# Tuning an antibody Fv against a phage tail assembly chaperone-like protein

The starting design is an antibody Fv set against a largely helical face of a phage tail assembly chaperone-like domain-containing protein. All complexes here are modeled, and all binding outcomes are predictions rather than measurements.

Target: MTDAEIAEATSSEDVSPFDNLIGELRESRNAKLQQTDWMTCSDSPTMTDEWRTYRQALRDITQNLQTVDDVKSVTWPTKPE

Starting design: VH: EVQLVESGGGLVQPGGSLRLSCAASGFTIGSSIIHWVRQAPGKGLEWVGLIAPKRDKIIYDPKFQDRATISADNSKNTAYLQMNSLRAEDTAVYYCARLYATSLDYWGQGTLVTVSS VL: DIQMTQSPSSLSASVGDRVTITCRASRDIYGELNWYQQKPGKAPKVLIYYADNLMEGVPSRFSGSGSGTDYTLTISSLQPEDFATYYCLQLGSGPNTFGQGTKVEIK

Backbone model:
């Protein structure tokens, strides 16, 4: 499926296969960030160091990806308890 | 299409009250986080508070805590900001905005509240 | 409450100039900082989220950087449509707090 999508996307269109995959990764990452958004601006200890580390790992999952294989190989951070 | 529309602004006497509405379309308010932000004429943005209905969480900037109430009605897909004991310095455009993935990505057009004798 | 100090309050620059706007928090905000652009009569629009992530559809001449207490918005080559007021918003510590804004005027 992904290889067929890549081949279709490389036919003289505006969006490369890499750009399409990174966009999908970014959407998935943002959905996971959204699940923790309620912890921001709290004066309670809800936003622990573990949750800050998780959010930062989510933010960084799109960094330094250069190839289709890089995107396919990402490891999602583990959600804290 | 995601859209937020504020309403309920207008002219109010000092000491009065009003309730602002933030009607959402294109997404469900009940599973979202809605912020209220205001801007006095010619001034900067000022955060008022937020509601996260799914988490039963409502947070205010302390300066509004004693006179503001934020709520949501999931059946109407609408969030509310009730302001009481209004003063001249509460004159502002009031915005609602959705928090998604660390940012306020959609804002309403704003509704003007003028507090004047 | 946390203080957000945004500087400069205003600036004038020519098309093509590199523009830098800073926000400093009075304590660590853990990268939870956004940059917004507001044009007269309009609602703000997010440019940068989580310190250095460019929002989809925002031109690549905008970039964000920083960590801890010090954050920067950079416009690498100012364009006429970049005339606006820019705000940072921190969501990392205490009540959410906007900087006071930076008005960018094009010469």
């Amino acid at each position: 499926m992904t290889d067929a999508e890549i081949a279709e996307a490389t036919s003289s269109e505006d969006v490369s296969p890499f750009d399409n995959l990174i966009g999908e990764l970014r959407e998935s990452r943002n959905a996971k960030l959204q699940q923790t958004d309620w912890m921001t601006c709290s004066d309670s200890p809800t936003m622990t160091d573990e949750w800050r580390t998780y959010r930062q790992a989510l933010r960084d999952i799109t960094q330094n990806l250069q190839t289709v294989d890089d995107v396919k190989s990402v490891t999602w951070p583990t959600k804290p308890e | 299409e995601v859209q937020l529309v504020e309403s309920g602004g207008g002219l109010v006497q000092p000491g009065g009250s009003l309730r602002l509405s933030c009607a959402a379309s294109g997404f469900t308010i009940g599973s979202s986080i809605i912020h209220w932000v205001r801007q006095a004429p010619g001034k900067g943005l000022e955060w008022v508070g937020l509601i996260a209905p799914k988490r039963d969480k409502i947070i205010y900037d302390p300066k509004f805590q004693d006179r503001a109430t934020i709520s949501a009605d999931n059946s109407k897909n609408t969030a509310y900001l009730q302001m009481n004991s209004l003063r001249a310095e509460d004159t502002a455009v009031y915005y609602c905005a959705r928090l998604y993935a660390t940012s306020l990505d959609y804002w309403g057009q704003g509704t003007l509240v003028t507090v004047s004798s | 409450d946390i203080q957000m100090t945004q500087s400069p309050s205003s600036l004038s620059a020519s098309v093509g100039d590199r523009v830098t706007i800073t926000c400093r928090a009075s304590r660590d905000i853990y990268g939870e900082l956004n940059w917004y652009q507001q044009k007269p009569g309009k609602a703000p629009k997010v440019l940068i989220y989580y310190a250095d992530n460019l929002m989809e559809g925002v031109p690549s001449r905008f970039s964000g950087s920083g960590s801890g207490t010090d954050y920067t918005l950079t416009i690498s080559s100012l364009q006429p449509e970049d005339f606006a007021t820019y705000y940072c918003l921190q969501l990392g510590s205490g009540p959410n707090t906007f900087g006071q804004g930076t008005k960018v005027e094009i010469k």

Numbering is sequential along each chain. Binder residues are marked HC (heavy chain) or LC (light chain); unmarked residues belong to the target.

The third HC loop lies along Asn30, Leu33, Gln34 and Asp37, with its backbone hydrogen-bonded to Asp37. Both chains surround Cys41 in the adjoining target loop, while LC side chains meet Arg29, Arg52, Arg55 and Arg59. Each variant is built from and compared with the current lead, initially this design.

## LC Glu56Trp

LC Glu56, in the second LC loop, has no stable target contact. With tryptophan here, recognition is predicted to continue essentially unaltered. The indole finds no steady partner either, and the mutation is set aside.

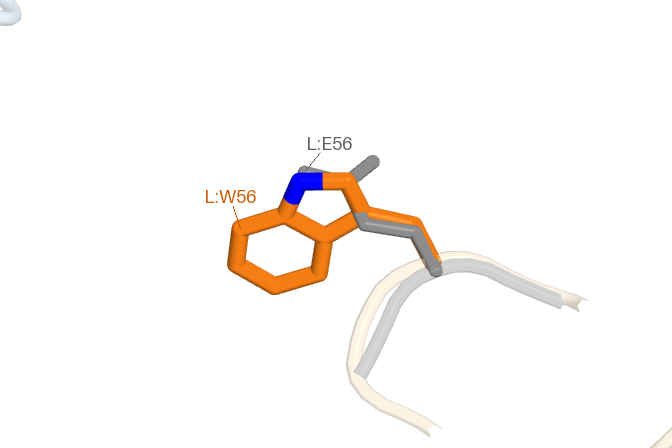
LC Glu56Trp has no target residue close enough to draw; close-ups show old side chains in gray, new ones in orange and target residues in blue. Only one of the repeated predictions is pictured each time, with dashes for its possible hydrogen bonds; the text follows the consensus of the predictions, so the two can differ.

## HC Ile59Met, Leu99Asn and Ala101Leu

HC Ile59 rests on Cys41 and HC Leu99 on Asp37, while HC Ala101 touches Asn30 and bonds to Asp37 through its backbone. According to the prediction, these mutations make the binder worse at holding the target. No reliable pose emerges. Leucine may crowd a site suited to alanine, but the three effects cannot be separated.

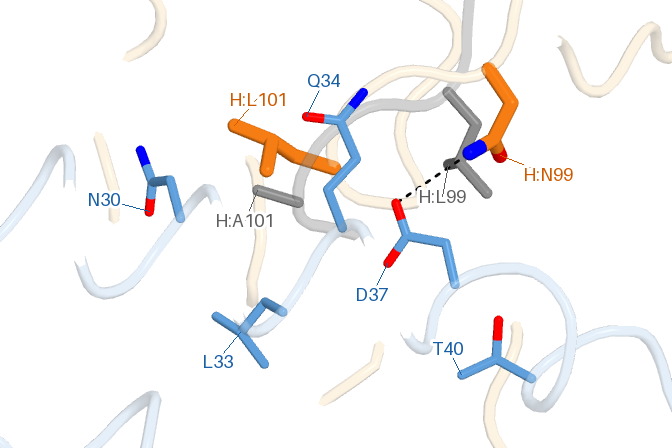
HC Ala101Leu and Leu99Asn with target Asn30, Leu33, Gln34, Asp37 and Thr40.

## HC Ile33Glu, Ile59Thr and Leu99Tyr

HC Ile33 lies against Asp37 and Trp38, HC Ile59 against Cys41, and HC Leu99 against Asp37. With all three replaced, the modeled binder plausibly binds far worse. Its placement is uncertain, though a glutamate beside Asp37 could bring charge repulsion into a formerly nonpolar contact.

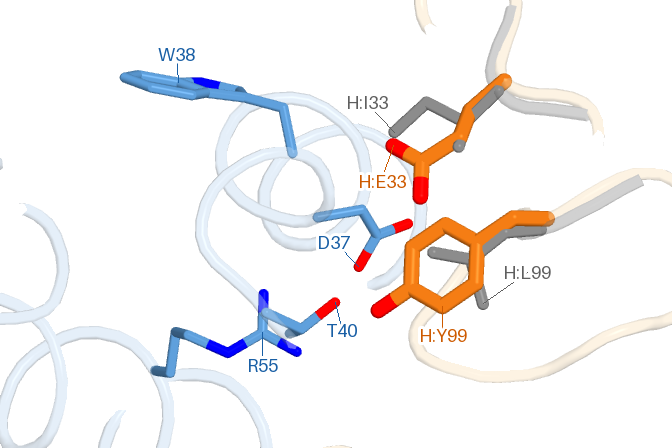
HC Leu99Tyr and Ile33Glu, superimposed on the earlier pose, with target Asp37, Trp38, Thr40 and Arg55.

## LC Tyr30Glu

LC Tyr30, in the first LC loop, leans on Arg52. The predicted binding outlook for glutamate is negative. An acid could pair with arginine, but the model settles on no dependable pose. In this background, the ring's packing may be hard to spare.

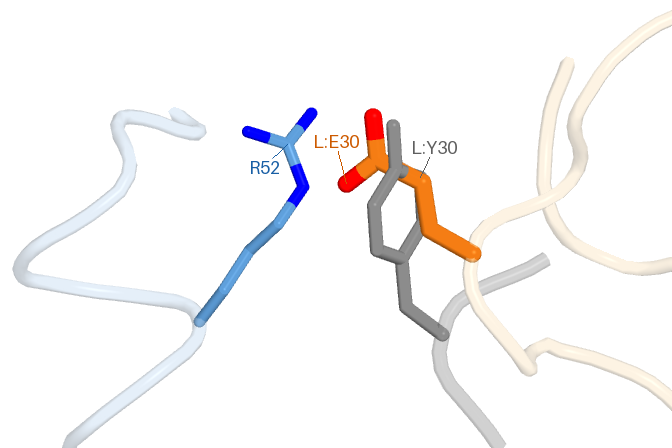
LC Tyr30Glu with target Arg52.

## HC Lys57Pro, HC Thr102Asn and LC Asn96Ser

HC Lys57 grazes Ser42, Ser44 and Thr46. HC Thr102 contacts Leu33 and makes a backbone hydrogen bond to Asp37, and LC Asn96 touches Cys41. Predicted binding by this variant trails the current lead by a wide margin. Without a trustworthy pose, loop distortion by proline is only one possible cause. The starting design remains the lead.

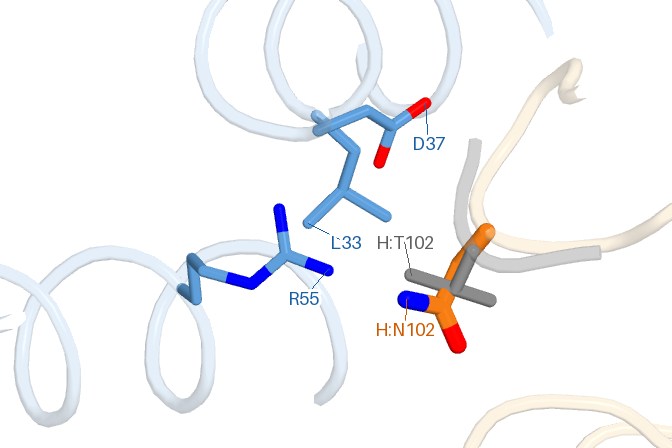
HC Thr102Asn, superimposed on the earlier pose, with target Leu33, Asp37 and Arg55.

## HC Arg55His, LC Glu56Trp and LC Gly94Pro

HC Arg55 lies on Trp38, LC Glu56 has no steady partner, and LC Gly94 only brushes Cys41 and Ser42. The computed verdict is improved binding, and this variant becomes the current lead.

HC His55 both packs against and hydrogen-bonds to Trp38. LC Pro94 sets its ring against Cys41 and Ser42, and may stiffen the third LC loop. Elsewhere, HC Ile33 reaches Cys41, LC Tyr49 and LC Leu54 bond to Arg26, and HC Thr102 loses Leu33. LC Trp56 still lacks a partner and was neutral alone, so the other mutations probably supply the gain.

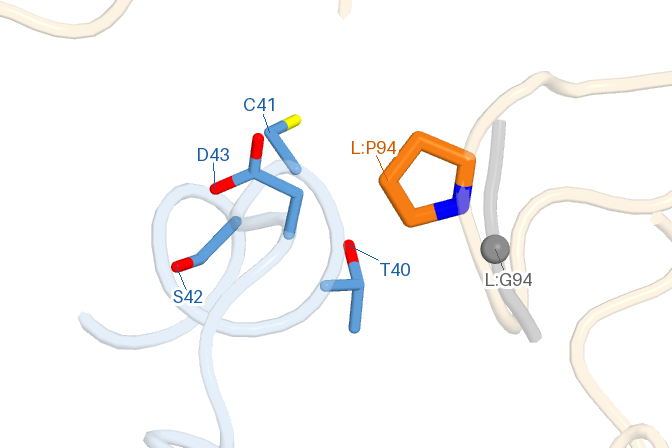
LC Gly94Pro with target Thr40, Cys41, Ser42 and Asp43.

## HC Thr102Glu

HC Thr102 now holds only its backbone bond to Asp37. Should it become glutamate, recognition is expected to improve, making this the current lead.

HC Glu102 keeps that bond, packs against Leu33, Arg55 and Arg59, and forms salt bridges with both arginines. This charge pairing likely explains the gain. LC Trp56 also settles on Arg26 and the LC Leu91 backbone bonds to Thr40, although hydrogen bonds to Trp38, Gln56 and Arg26 disappear.

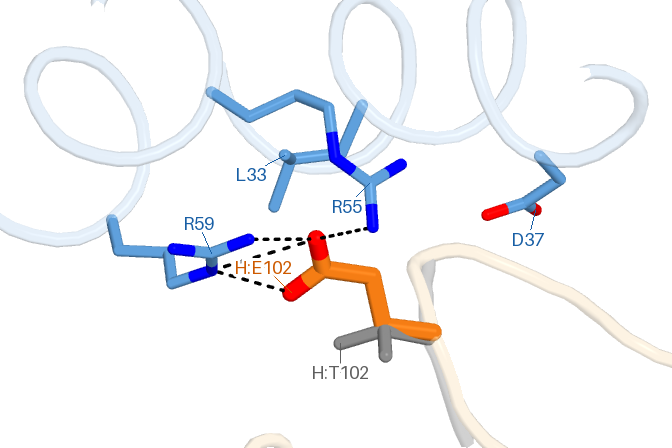
HC Thr102Glu with target Leu33, Asp37, Arg55 and Arg59.

## HC Leu99His, Tyr100Gln and Glu102Tyr

In the third HC loop, HC Leu99 contacts Asp37, HC Tyr100 covers Asn30 and Gln34, and HC Glu102 bridges Arg55 and Arg59. The prediction is that these mutations make the binder much worse at holding the target. No credible pose results. Tyrosine cannot keep the salt bridges, and the neighboring changes may compound that loss.

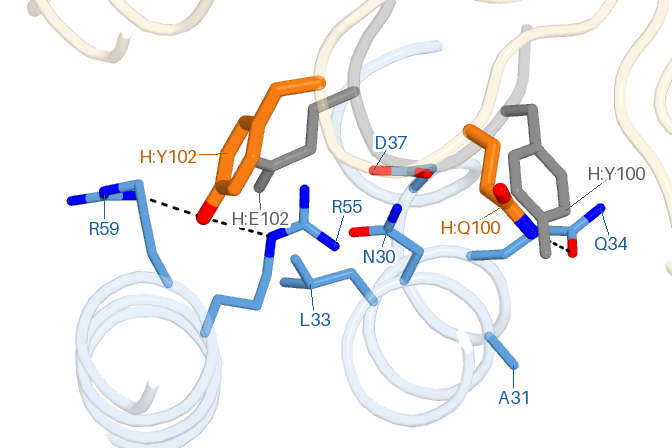
HC Glu102Tyr and Tyr100Gln with target Asn30, Ala31, Leu33, Gln34, Asp37, Arg55 and Arg59.

## HC Glu102Leu, LC Tyr50Asn and LC Gly92Asp

HC Glu102 pairs with Arg55 and Arg59, LC Tyr50 rests on Arg59, and LC Gly92 skims Thr40. With these replaced, the modeled binder plausibly binds far worse. The pose is again unresolved, but removing both the acid and the ring beside Arg59 is a likely contributor.

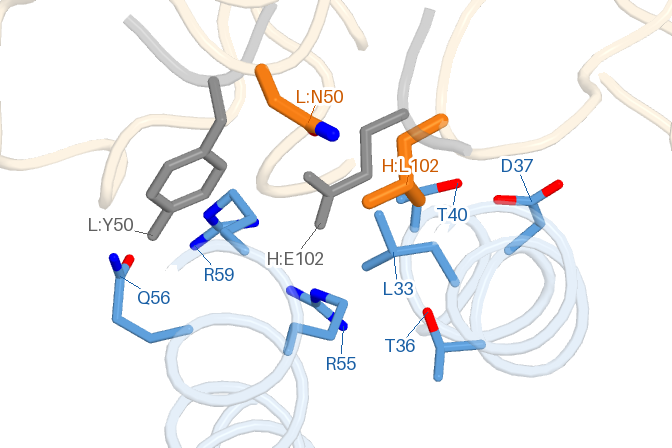
HC Glu102Leu and LC Tyr50Asn with target Leu33, Thr36, Asp37, Thr40, Arg55, Gln56 and Arg59.

## HC Ser31Asn, Lys57Asn and Ile59Thr

HC Ser31 bonds to Gln34 through its backbone. In the second HC loop, HC Lys57 and HC Ile59 make only glancing contact with Ser42 and Cys41, respectively. The predicted outlook is positive, and all three mutations enter the current lead.

HC Asn31 retains the Gln34 bond. HC Asn57 and HC Thr59 both hydrogen-bond to the Cys41 backbone, with HC Asn57 also packing there. Short polar side chains seem to suit this loop's available peptide groups, though no mutation is isolated. The earlier setback involving HC Ile59Thr may therefore reflect its companions.

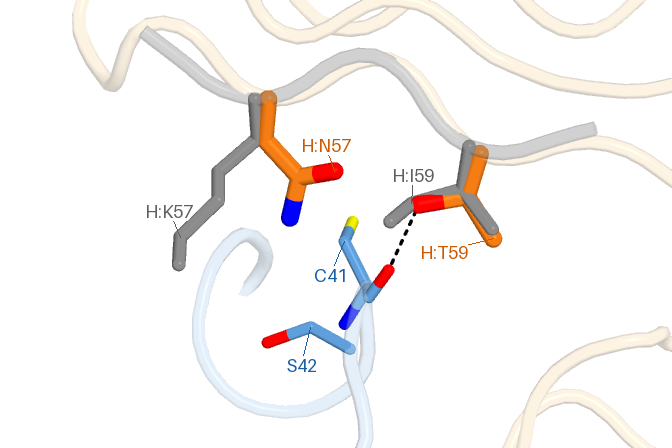
HC Lys57Asn and Ile59Thr with target Cys41 and Ser42.

## HC Tyr100Ala, LC Tyr30Phe and LC Leu91Glu

HC Tyr100 spans Asn30 and Gln34, LC Tyr30 meets Arg52, and the LC Leu91 backbone bonds to Thr40. Predicted binding by this variant falls far behind the current lead. HC Ala100 reaches only Gln34, LC Phe30 and LC Glu91 scarcely reach their partners, and HC Asn31 loses its Gln34 bond. The interface appears to loosen in several places at once.

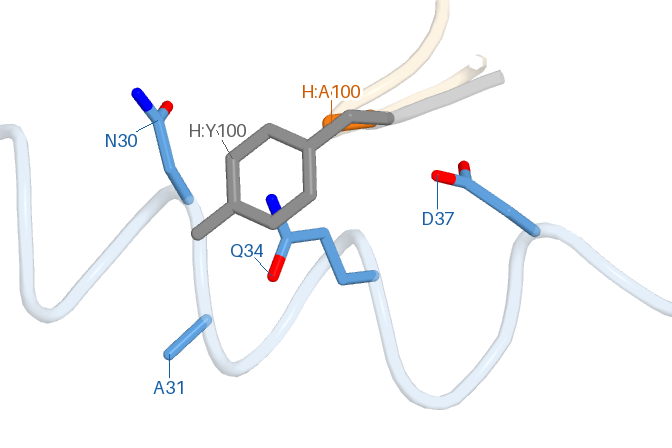
HC Tyr100Ala with target Asn30, Ala31, Gln34 and Asp37.

## HC Tyr100Phe, LC Tyr30Gln and LC Tyr50Leu

HC Tyr100 lies on Asn30 and Gln34, LC Tyr30 on Arg52, and LC Tyr50 on Arg59. The computed verdict is greatly worsened binding. Yet HC Phe100 and LC Leu50 keep the same partners, and LC Gln30 hydrogen-bonds to Arg52, so local contacts explain little. The cost may lie elsewhere: HC Asn31 and HC Asn57 lose their hydrogen bonds, and HC Glu102 packs less against Arg59.

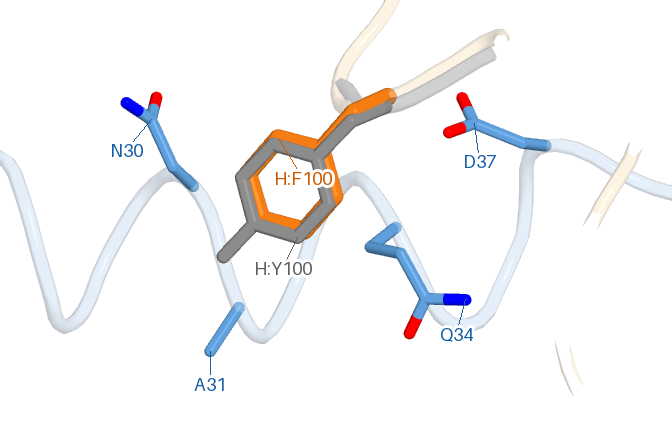
HC Tyr100Phe with target Asn30, Ala31, Gln34 and Asp37.

## HC Leu99Tyr, LC Tyr49Phe and LC Gly92Asn

HC Leu99 touches Asp37, framework residue LC Tyr49 hydrogen-bonds to Arg29, and LC Gly92 grazes Thr40. Should these mutations be made, recognition is predicted to deteriorate.

HC Tyr99 still meets Asp37, but LC Phe49 lacks the hydroxyl for Arg29, and LC Asn92 has no stable partner. The light chain gains contacts with Ile22 and Arg26 while losing Arg52 packing, the Thr40 bond and the salt bridge from LC Glu32 to Arg55, apparently a poor exchange.

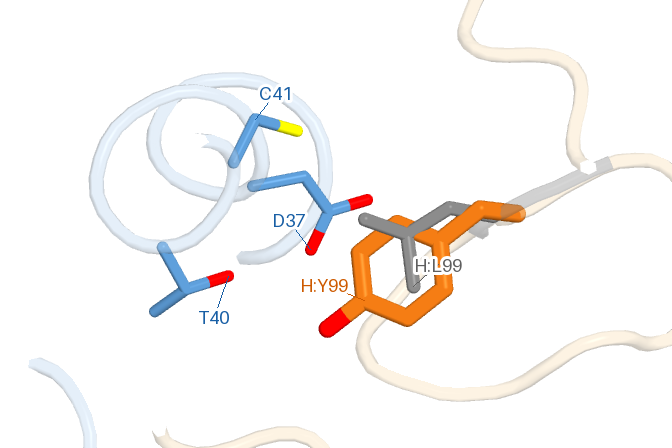
HC Leu99Tyr with target Asp37, Thr40 and Cys41.

## LC Tyr30Glu in the current lead

LC Tyr30 still rests on Arg52. According to the prediction, glutamate now makes the binder no better or worse at holding the target, and tyrosine stays. LC Glu30 forms a salt bridge with Arg52 that seems to offset the lost packing. The same mutation hurt the starting design, so contacts gained since may help the binder tolerate it.

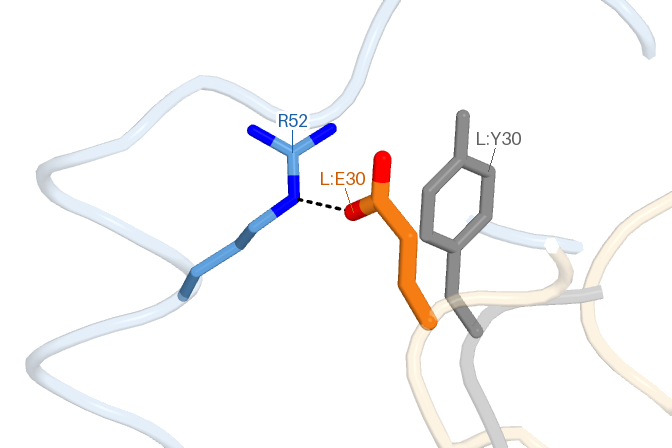
LC Tyr30Glu with target Arg52.

## HC Ile29Val

HC Ile29, in the first HC loop, makes no persistent target contact. With valine, the modeled binder plausibly binds about the same. The smaller side chain is also out of reach, and the lead is unchanged.

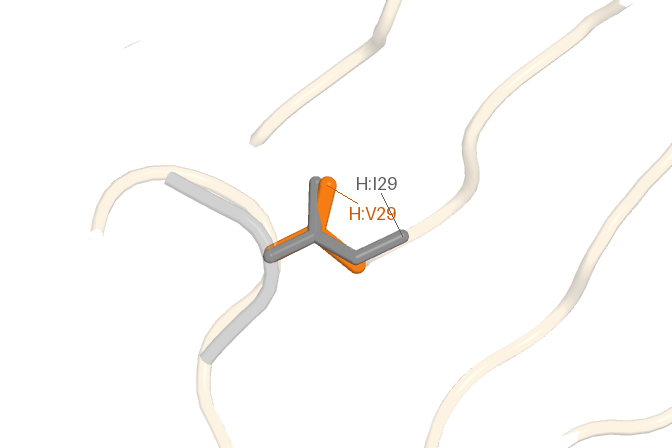
HC Ile29Val, with no target residue close enough to draw.

## HC Lys54Ala

HC Lys54, in the second HC loop, has no steady target partner. The predicted outlook for alanine is neutral. It makes no stable contact either, suggesting that this charge matters little, and lysine is retained.

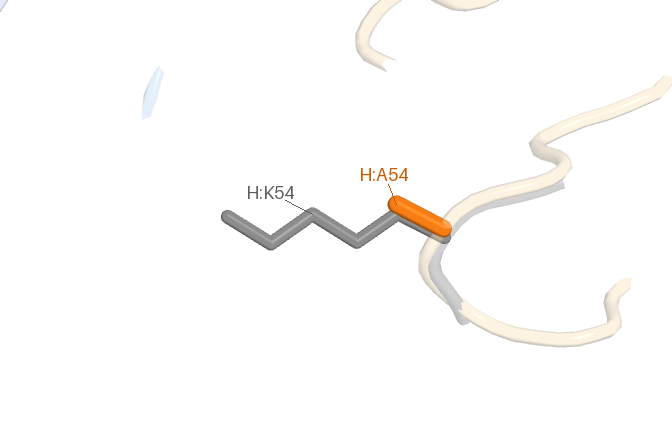
HC Lys54Ala, with no target residue close enough to draw.

## What the target asks of a binder

The best design carries HC Ser31Asn, Arg55His, Lys57Asn, Ile59Thr and Thr102Glu, plus LC Glu56Trp and Gly94Pro. Its interface is confidently modeled, and its predicted binding is far better than the starting design's.

Final design: VH: EVQLVESGGGLVQPGGSLRLSCAASGFTIGNSIIHWVRQAPGKGLEWVGLIAPKHDNITYDPKFQDRATISADNSKNTAYLQMNSLRAEDTAVYYCARLYAESLDYWGQGTLVTVSS VL: DIQMTQSPSSLSASVGDRVTITCRASRDIYGELNWYQQKPGKAPKVLIYYADNLMWGVPSRFSGSGSGTDYTLTISSLQPEDFATYYCLQLGSPPNTFGQGTKVEIK

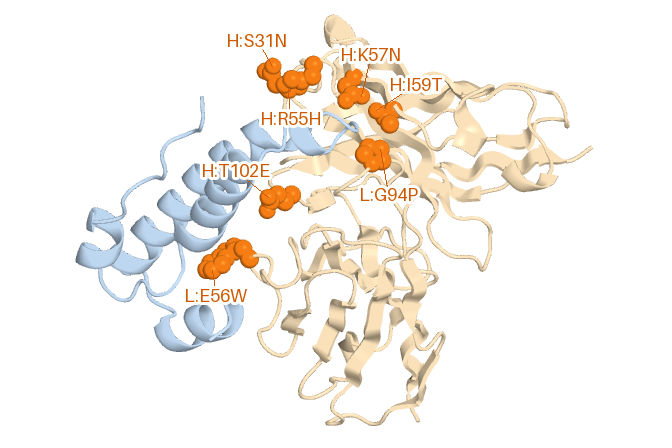
The final complex, with the target in pale blue, the binder in pale orange and side chains that differ from the start as orange spheres.

The predictions most clearly favor glutamate at HC 102, between Arg55 and Arg59, the only single mutation to improve the design. Around it, they favor keeping LC Glu32 for Arg55 and tyrosines at LC 49 and LC 50 for Arg29 and Arg59. Opposite Arg52, LC 30 accepts tyrosine or, in the improved background, glutamate.

Along the helix bearing Asp37, the favored arrangement is nonpolar HC Ile33 and HC Leu99, aromatic HC Tyr100 and small HC Ala101, with backbone bonds to Asp37 intact. At Trp38 and the Cys41 loop, it is histidine at HC 55, short hydrogen-bonding side chains at HC 57 and HC 59, and proline at LC 94. These preferences come from grouped mutations and are less certain.

The predictions discourage combinations that put an acid at HC 33 beside Asp37, remove the charge at HC 102 or strip several interface tyrosines. Changing side chains that never reach the target offers little expected gain.